# Binder substitutions at the helical surface of FlgN

The target was the flagellar protein FlgN from an unclassified member of the Eubacteriales, possibly represented by a single domain. The site lay along its helices and mixed hydrophobic side chains with charged and polar ones.

Target sequence: MELKDYKKHVLEKLDKVKSIYRNSKRQREALLSGDTEKFLRLIDKREDDIKRINELESLLINCTENYTDKEVDSIKKEIMDKYKKIQEMDRDNQQMANDLKKELYTKVKSINIGKKVINQGYNKQDIYEGGIYIDKTIGKKK

Starting design, an 84-residue minibinder: QKPKKRDKLKEIIKEFKKKIKKRKLSKSEKKEIEKALEEAFDALVEAEDKGELDPEEAEKLMQELFKVLMIIQSIDSNFSKIKQ

Computed backbone of the complex, before any changes:
């Protein structure tokens, strides 16, 4: 593969990585607003970018030439920097979602635990209420 | 029998299971989500039957739990597909 074609593939990879980075930001916004349908559409949408990145990587790995080029090195560095930012953002989103899960499970279990505590006396231990805000209308027991 | 109470939650669970099947998740990931939903369903039906939670609140809690479970599994599954 000539350097011109190699560089073209690396540039396309960067373009797709930038698209995924923007997608991850939109996923975070959807999570914060509680728009699960938008979040799942964003997950599906970036599958095409992931597929193309994996195809491009296969082409680049199969290249036998060992190119030394300042522009290529700079693009590869930018790709790696974007990967780190995407990974961190997705971990943050996963942490936020896990905190939401704990809050919801606590609500469901508190319905049953509240009955057990009344029968056996009150013991307030280890009930976690996460700081993530989902829906102001989620039920209070009446 | 009050006709909408259990039928609505059962309908919601069936729709969630259909959505889970359409997702690109592993067999164990799908089973984990389904187990969590079934456990929550049992707890919420019990609370409804005892008058401790009204049906609308139970449906909302189920929908929110499903949304969060799908988000968690979708984040994990999607990003790990990128190769160096």
């Amino acid at each position: 593969m000539e350097l011109k074609d190699y560089k073209k593939h690396v540039l396309e990879k960067l373009d797709k990585v930038k698209s995924i980075y923007r997608n991850s930001k939109r996923q975070r916004e959807a999570l914060l607003s509680g728009d699960t349908e938008k979040f799942l559409r964003l997950i599906d949408k970036r599958e095409d970018d992931i597929k193309r990145i994996n195809e491009l990587e296969s082409l680049l790995i199969n290249c036998t030439e060992n190119y030394t080029d300042k522009e290529v090195d700079s693009i590869k560095k930018e790709i790696m920097d974007k990967y780190k930012k995407i990974q961190e953002m997705d971990r943050d989103n996963q942490q936020m979602a896990n905190d939401l899960k704990k809050e919801l499970y606590t609500k469901v279990k508190s319905i049953n635990i509240g009955k057990k505590v009344i029968n056996q006396g009150y013991n307030k231990q280890d009930i976690y209420e996460g700081g993530i805000y989902i829906d102001k209308t989620i039920g209070k027991k009446k | 029998q009050k006709p909408k109470k259990r039928d609505k939650l059962k309908e919601i669970i069936k729709e969630f299971k259909k959505k889970i099947k359409k997702r690109k998740l592993s067999k164990s990931e799908k089973k984990e989500i389904e187990k969590a939903l079934e456990e929550a369903f049992d707890a919420l039906v019990e609370a409804e039957d005892k008058g401790e939670l009204d049906p609308e609140e139970a449906e909302k809690l189920m929908q929110e739990l499903f949304k969060v479970l799908m988000i968690i599994q979708s984040i994990d599954s999607n990003f790990s597909k990128i190769k160096q």

All structures and binding effects were computed, and none was tested experimentally. Each trial made three substitutions in the running best binder, which changed only where stated.

## Helix 3 and the flanking loops

Trial 1 changed glutamate 52 to asparagine, lysine 83 to glycine and glutamine 84 to lysine. Against the running best, predicted binding was a tie. Binder Asn52 gained a backbone hydrogen bond to target Lys115, while position 83 lost one to target Asn54, possibly an even exchange.

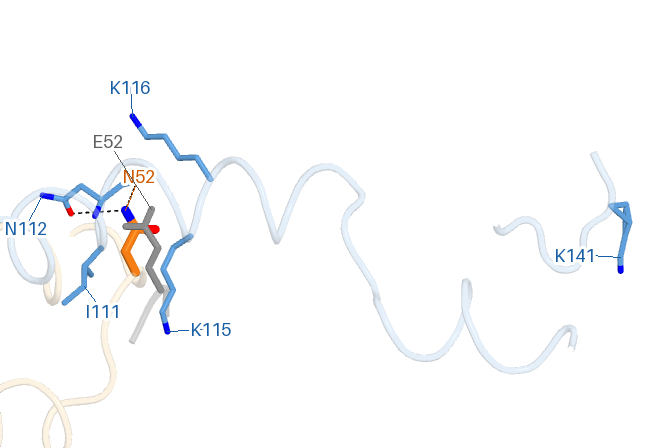
Glutamate 52 to asparagine near target Ile111, Asn112 and Lys115, with the old side chain gray, the new one orange and target residues blue. In every panel, a dashed line is a polar contact in that particular model; only those that persist from model to model count as bonds in the text.

Trial 2 changed glutamate 29 to asparagine, glutamine 63 to glutamate and valine 68 to leucine. These made for a better predicted binder, which became the running best. Only position 68 steadily touched the target, keeping Leu100 and Leu104 but leaving Lys101 as the pose shifted. The longer leucine may have suited this hydrophobic patch, though its effect was not isolated.

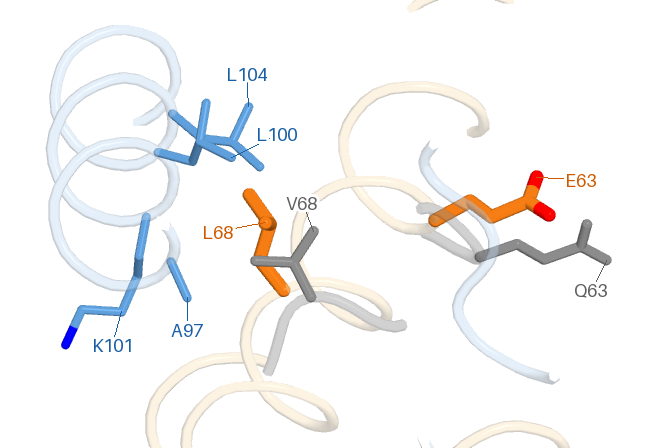
Valine 68 to leucine and glutamine 63 to glutamate, with target Leu100, Lys101 and Leu104.

Trial 3 changed lysine 24 to asparagine, leucine 65 to glycine and phenylalanine 79 to leucine. Together they were predicted to hinder binding. Binder Leu79 still met target Asp90, but Gly65 gave up packing against target Leu104 and Tyr105, and the pose moved. Glycine, which lacks a side chain and destabilizes helices, was the likeliest cause.

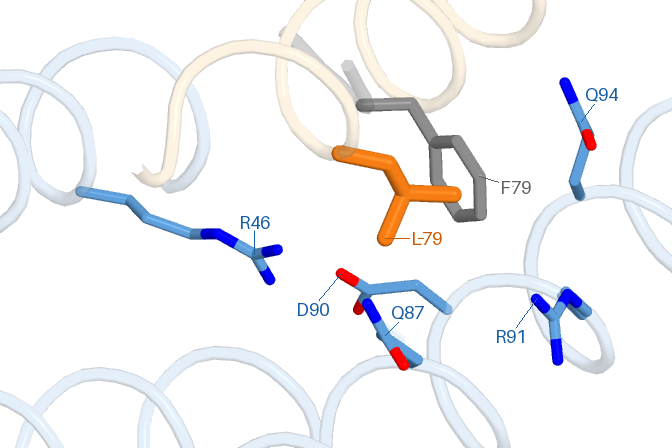
Phenylalanine 79 to leucine, with target Gln87, Asp90 and Gln94.

Trial 4 changed glutamate 52 to alanine, phenylalanine 79 to methionine and lysine 81 to arginine. The predicted advantage went to the variant, which became the running best. Binder Ala52 settled against target Ile111, a plausible partner for a small nonpolar residue, and Met79 retained target Asp90. Binder Arg81 kept the salt bridge to target Glu47 and added a backbone hydrogen bond to Asn54. Binder Ala47 and Ile72 gained backbone bonds to target Asn112 and Gln94, respectively.

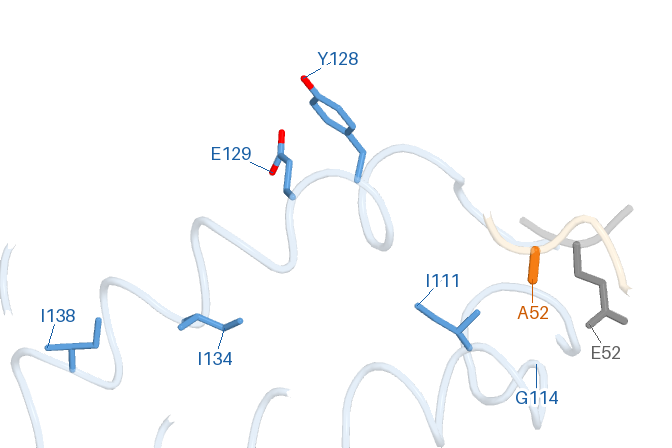
Glutamate 52 to alanine, with target Ile111, Gly114 and Ile138.

## The paired faces of helices 2 and 3

Trial 5 changed alanine 47 to methionine, leucine 61 to phenylalanine and lysine 67 to arginine. The result was a much worse predicted binder. The pose shifted, and binder Met47 traded the bond to target Asn112 for contacts around Lys115. Binder Phe61 left target Leu104, and Arg67 lacked the salt bridge to target Glu37. Extra bulk at position 47 may have displaced helix 2.

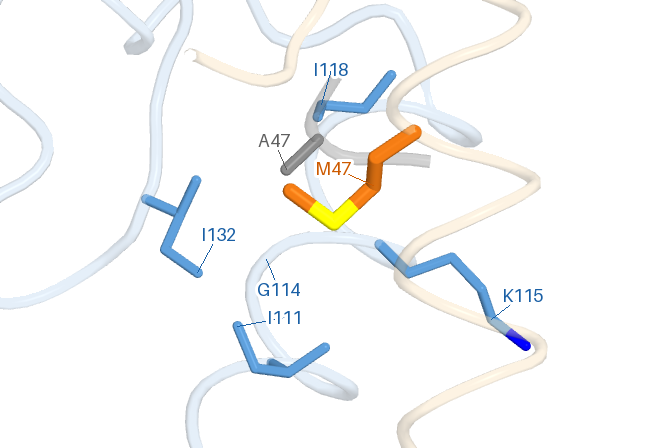
Alanine 47 to methionine near target Gly114, Lys115 and Ile118, with the old binder laid onto the new pose.

Trial 6 changed lysine 50 to leucine, leucine 65 to isoleucine and isoleucine 72 to leucine. This set strongly hindered predicted binding. Binder Leu50 reached target Lys115, but Ile65 lost target Lys101 and Tyr105, and Leu72 lost the backbone bond to target Gln94. Side-chain branching apparently mattered even among similarly hydrophobic residues.

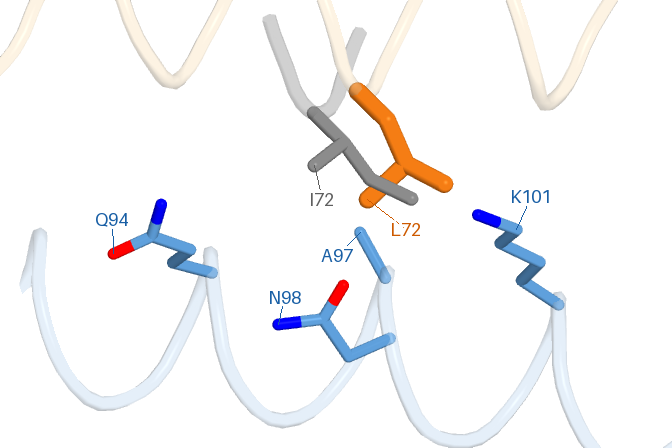
Isoleucine 72 to leucine, with target Gln94, Ala97, Asn98 and Lys101.

Trial 7 changed alanine 36 to tyrosine, alanine 47 to asparagine and isoleucine 75 to arginine. The running best held a large predicted advantage, and the variant could not be placed reliably. Binder Ile75 had nestled among target Phe39, Asp90, Asn93 and Gln94, where a long, charged arginine might fit poorly. Enlarging either alanine could also have contributed.

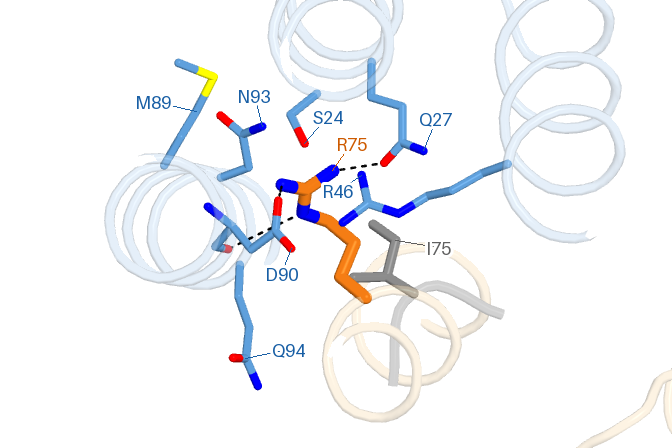
Isoleucine 75 to arginine, with target Asp90, Asn93 and Gln94.

Trial 8 changed lysine 67 to histidine, asparagine 78 to leucine and lysine 83 to leucine. Predicted binding was essentially unchanged. Binder His67 exchanged the salt bridge with target Glu37 for a hydrogen bond to Thr36. Binder Leu78 lost a hydrogen bond to target Arg46 but gained contact with Ile43, and Leu83 lost its backbone bonds. New contacts may have offset the losses.

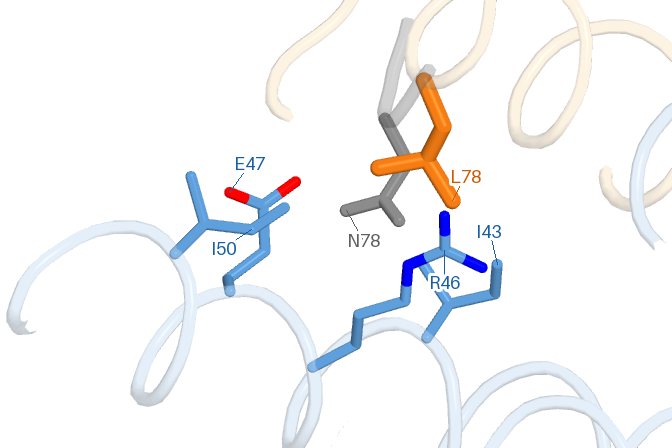
Asparagine 78 to leucine, with target Ile43, Arg46 and Glu47.

Trial 9 changed glutamate 46 to tyrosine, glutamate 57 to leucine and isoleucine 75 to leucine. These were predicted to hinder binding. Binder Tyr46 and Leu57 added contacts with target Asn112 and Ile138, respectively, but Leu75 lost target Asp90. The backbone bonds from binder Ala47 and Ile72 also disappeared, suggesting that peripheral gains did not repay poorer seating.

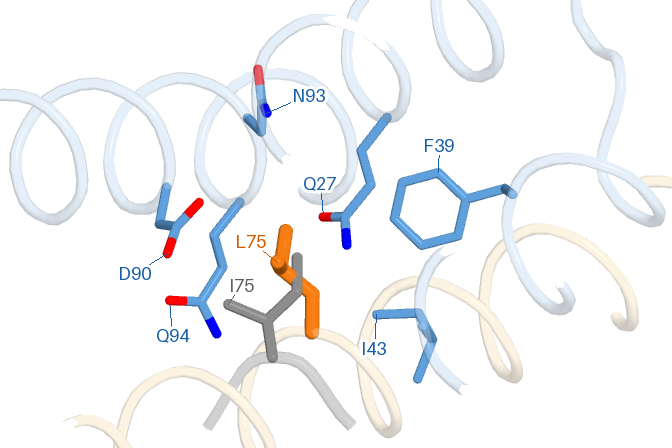
Isoleucine 75 to leucine, with target Phe39, Asp90, Asn93 and Gln94.

Trial 10 changed alanine 36 to phenylalanine, isoleucine 72 to glutamate and isoleucine 82 to valine. The predicted advantage stayed with the running best. Binder Phe36 rested against target Tyr105, and Val82 kept its partners. Binder Glu72 formed a salt bridge with target Lys101 but lost Ala97 and the Gln94 bond, so charge seemed a poor replacement for close packing there.

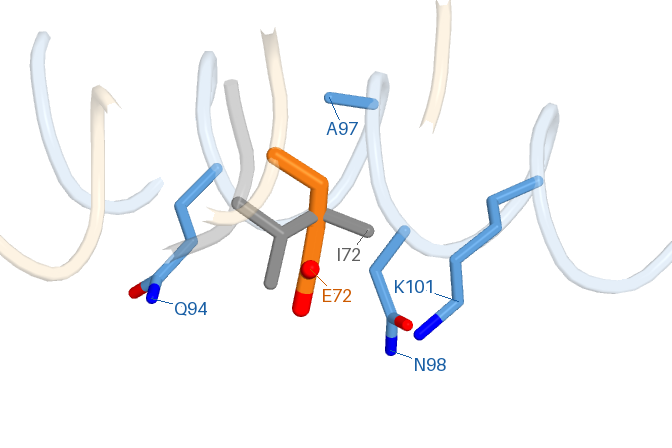
Isoleucine 72 to glutamate, with target Gln94, Ala97 and Lys101.

## The polar margins of helix 3

Trial 11 changed alanine 43 to leucine, lysine 67 to arginine and asparagine 78 to glutamine. These made for a better predicted binder, the new running best. Binder Leu43 added packing against target Tyr105 and Lys109. Binder Arg67 kept the target Glu37 salt bridge while hydrogen-bonding to Thr36 and touching Leu40. Binder Gln78, one methylene longer than asparagine, hydrogen-bonded to target Arg46, Glu47 and the Ile43 backbone, and touched Ile50.

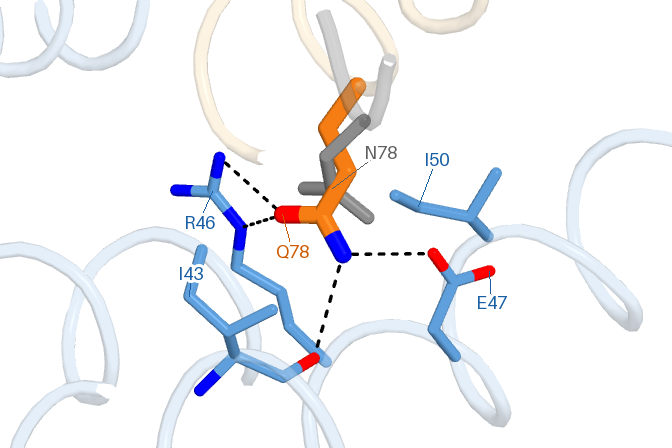
Asparagine 78 to glutamine, with target Ile43, Arg46, Glu47 and Ile50.

Trial 12 changed arginine 67 to lysine, serine 74 to alanine and glutamine 78 to asparagine. The combination hindered predicted binding. Binder Ala74 still touched target Ile43, but Lys67 retained only packing with target Thr36, and Asn78 hydrogen-bonded only to target Arg46. This supported a role for the reach of arginine and glutamine, without separating the two.

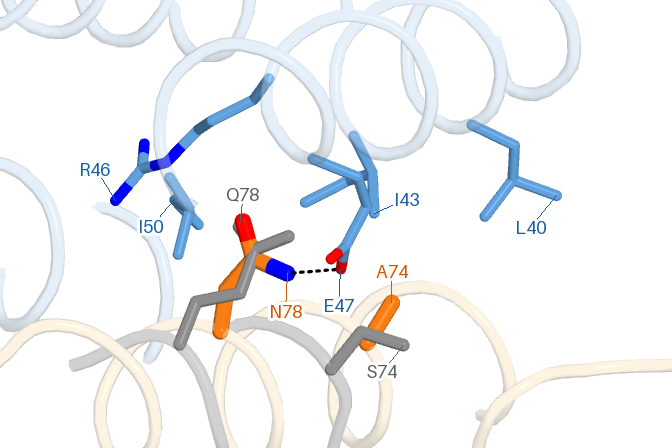
Glutamine 78 to asparagine and serine 74 to alanine, with target Ile43, Arg46 and Glu47.

## The central patch and the end of helix 3

Trial 13 changed lysine 5 to glutamate, leucine 61 to phenylalanine and aspartate 76 to alanine. The predicted comparison with the running best was a tie. Positions 5 and 76 had little or no target contact. Binder Phe61 filled space against target Leu104, Tyr105 and Val108, but the pose shifted and helix 2 lost backbone bonds to target Tyr105 and Asn112, perhaps cancelling the gain.

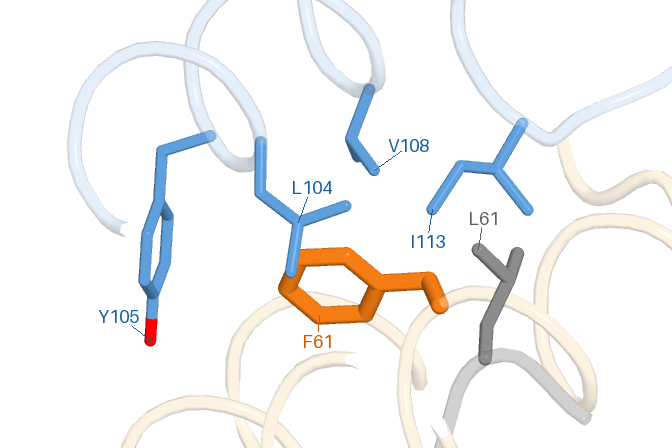
Leucine 61 to phenylalanine, with target Leu104, Tyr105 and Val108.

Trial 14 changed alanine 47 to methionine, leucine 68 to arginine and isoleucine 71 to phenylalanine. They made for a far worse predicted binder, with no dependable binding arrangement. Binder Leu68 had lain against target Ala97 and Leu100, and Ile71 against target Thr36, Phe39 and Leu40. Buried charge, crowding by the ring or the enlarged position 47 could each have been responsible.

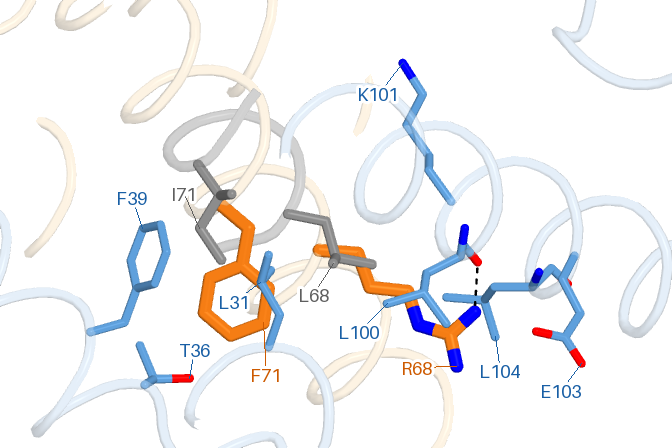
Isoleucine 71 to phenylalanine and leucine 68 to arginine, with target Thr36, Phe39 and Leu100.

Trial 15 changed alanine 36 to aspartate, leucine 61 to phenylalanine and isoleucine 82 to leucine. These helped predicted binding, and the variant became the running best. Binder Asp36 added a salt bridge to target Lys101 while keeping its backbone bond to Tyr105. Binder Phe61 covered target Leu104 and Val108, and Leu82 traded target Ile50 for Ile20 and Ile53. Since Phe61 had also appeared in a tie and a large loss, any benefit from it probably depended on context.

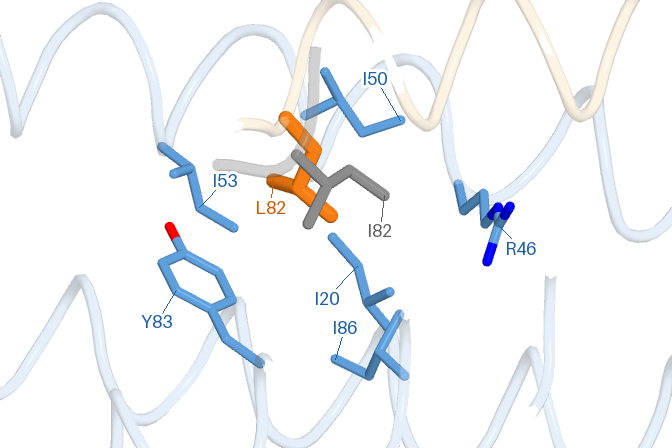
Isoleucine 82 to leucine, with target Ile20, Ile53 and Tyr83.

Trial 16 changed methionine 70 to serine, leucine 82 to tyrosine and lysine 83 to leucine. The running best kept the predicted advantage. Binder Ser70 still touched target Leu40, and Leu83 met target Gln87. Binder Tyr82 hydrogen-bonded to target Asp90 but abandoned Ile20 and Ile53, a recess that may suit an aliphatic residue better. Binder Lys24 also came near the like-charged target Lys51.

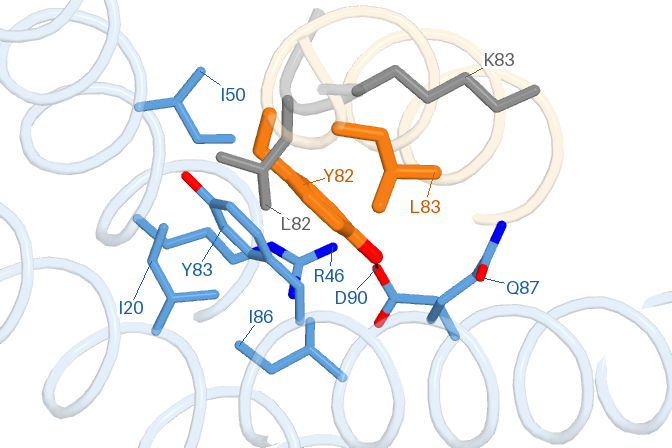
Leucine 82 to tyrosine and lysine 83 to leucine, with target Ile20, Tyr83, Gln87 and Asp90.

## Around target Lys101 and Phe39

Trial 17 changed aspartate 36 to lysine, alanine 47 to methionine and leucine 69 to lysine. The outcome was a much worse predicted binder whose placement was uncertain. Both new lysines replaced partners of target Lys101 and might have repelled it, although Met47, present in two earlier large losses, confounded that reading.

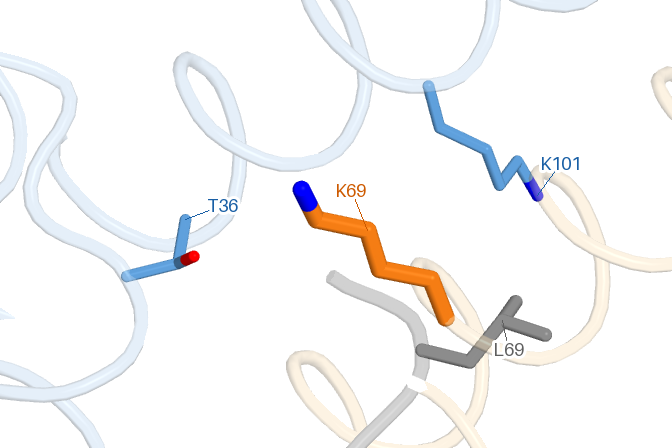
Leucine 69 to lysine near target Thr36 and Lys101, with the variant laid onto the earlier design's pose.

Trial 18 changed glutamate 39 to aspartate, leucine 53 to phenylalanine and isoleucine 75 to valine. The set was predicted to be neutral for binding. Binder Asp39 only grazed target Tyr105, Phe53 lost target Ile111, and Val75 kept target Phe39 and Asp90 but not Asn93 or Gln94. The contacts did not explain why these losses were tolerated.

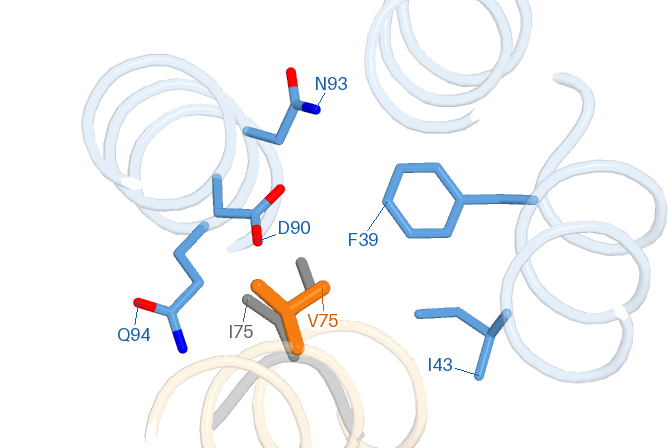
Isoleucine 75 to valine, with target Phe39, Asp90, Asn93 and Gln94.

Trial 19 changed leucine 43 to proline, leucine 65 to threonine and leucine 68 to methionine. The predicted advantage lay with the running best. Binder Pro43 lost packing against target Tyr105 and Lys109 and may have strained helix 2. Binder Thr65 scarcely reached the target, while Met68 gained target Lys101 but lost Thr36 and Leu104.

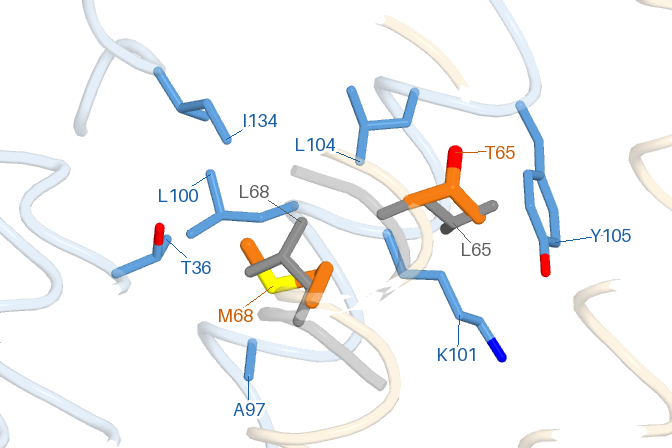
Leucine 68 to methionine and leucine 65 to threonine, with target Leu100, Lys101, Leu104 and Tyr105.

## The interface as a whole

The best design came from trial 15 and also carried the substitutions from trials 2, 4 and 11. Its interface was modeled with confidence, and its predicted binding far exceeded that of the starting design.

Final design: QKPKKRDKLKEIIKEFKKKIKKRKLSKSNKKEIEKDLEEAFDLLVEAEDKGALDPEEAEKFMEELFRLLMIIQSIDSQMSRLKQ

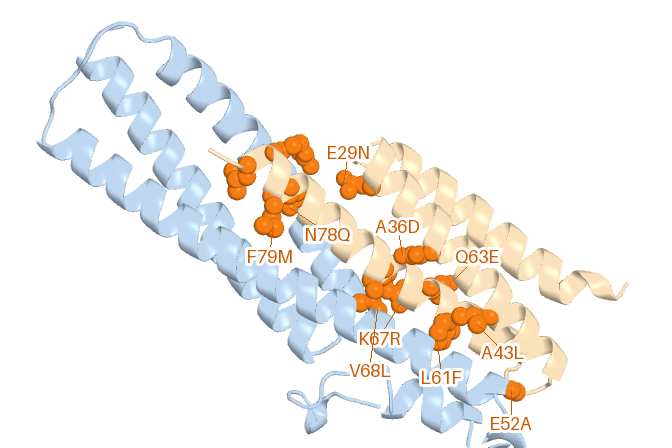
The final complex, with the target pale blue, the binder pale orange and side chains that differ from the start as orange spheres.

The predictions favored a hydrophobic stripe along binder helix 3, although no substitution was tested alone. Phe61, Leu65 and Leu68 covered the target surface from Ala97 to Val108. Beta-branched residues at binder positions 71, 72 and 75 fitted between target Phe39 and Asn98, with valine tolerated at 75. Binder Leu82 reached target Ile20 and Ile53.

At the margins, the models favored long polar side chains: binder Arg67 toward target Thr36 and Glu37, Gln78 toward target Arg46 and Glu47, and Arg81 toward target Glu47. On helix 2, they favored an acid at position 36 facing target Lys101, leucine at 43 against target Tyr105, and alanine at 47 beside target Asn112.

The predictions argued against enlarging binder position 47, replacing Leu65 or Ile72, introducing charge at 68 or 75, placing lysines opposite target Lys101, and putting glycine or proline in the contacting helices. Added contacts were generally not favored when they came at the expense of central packing or the backbone hydrogen bonds to target Gln94 and Asn112.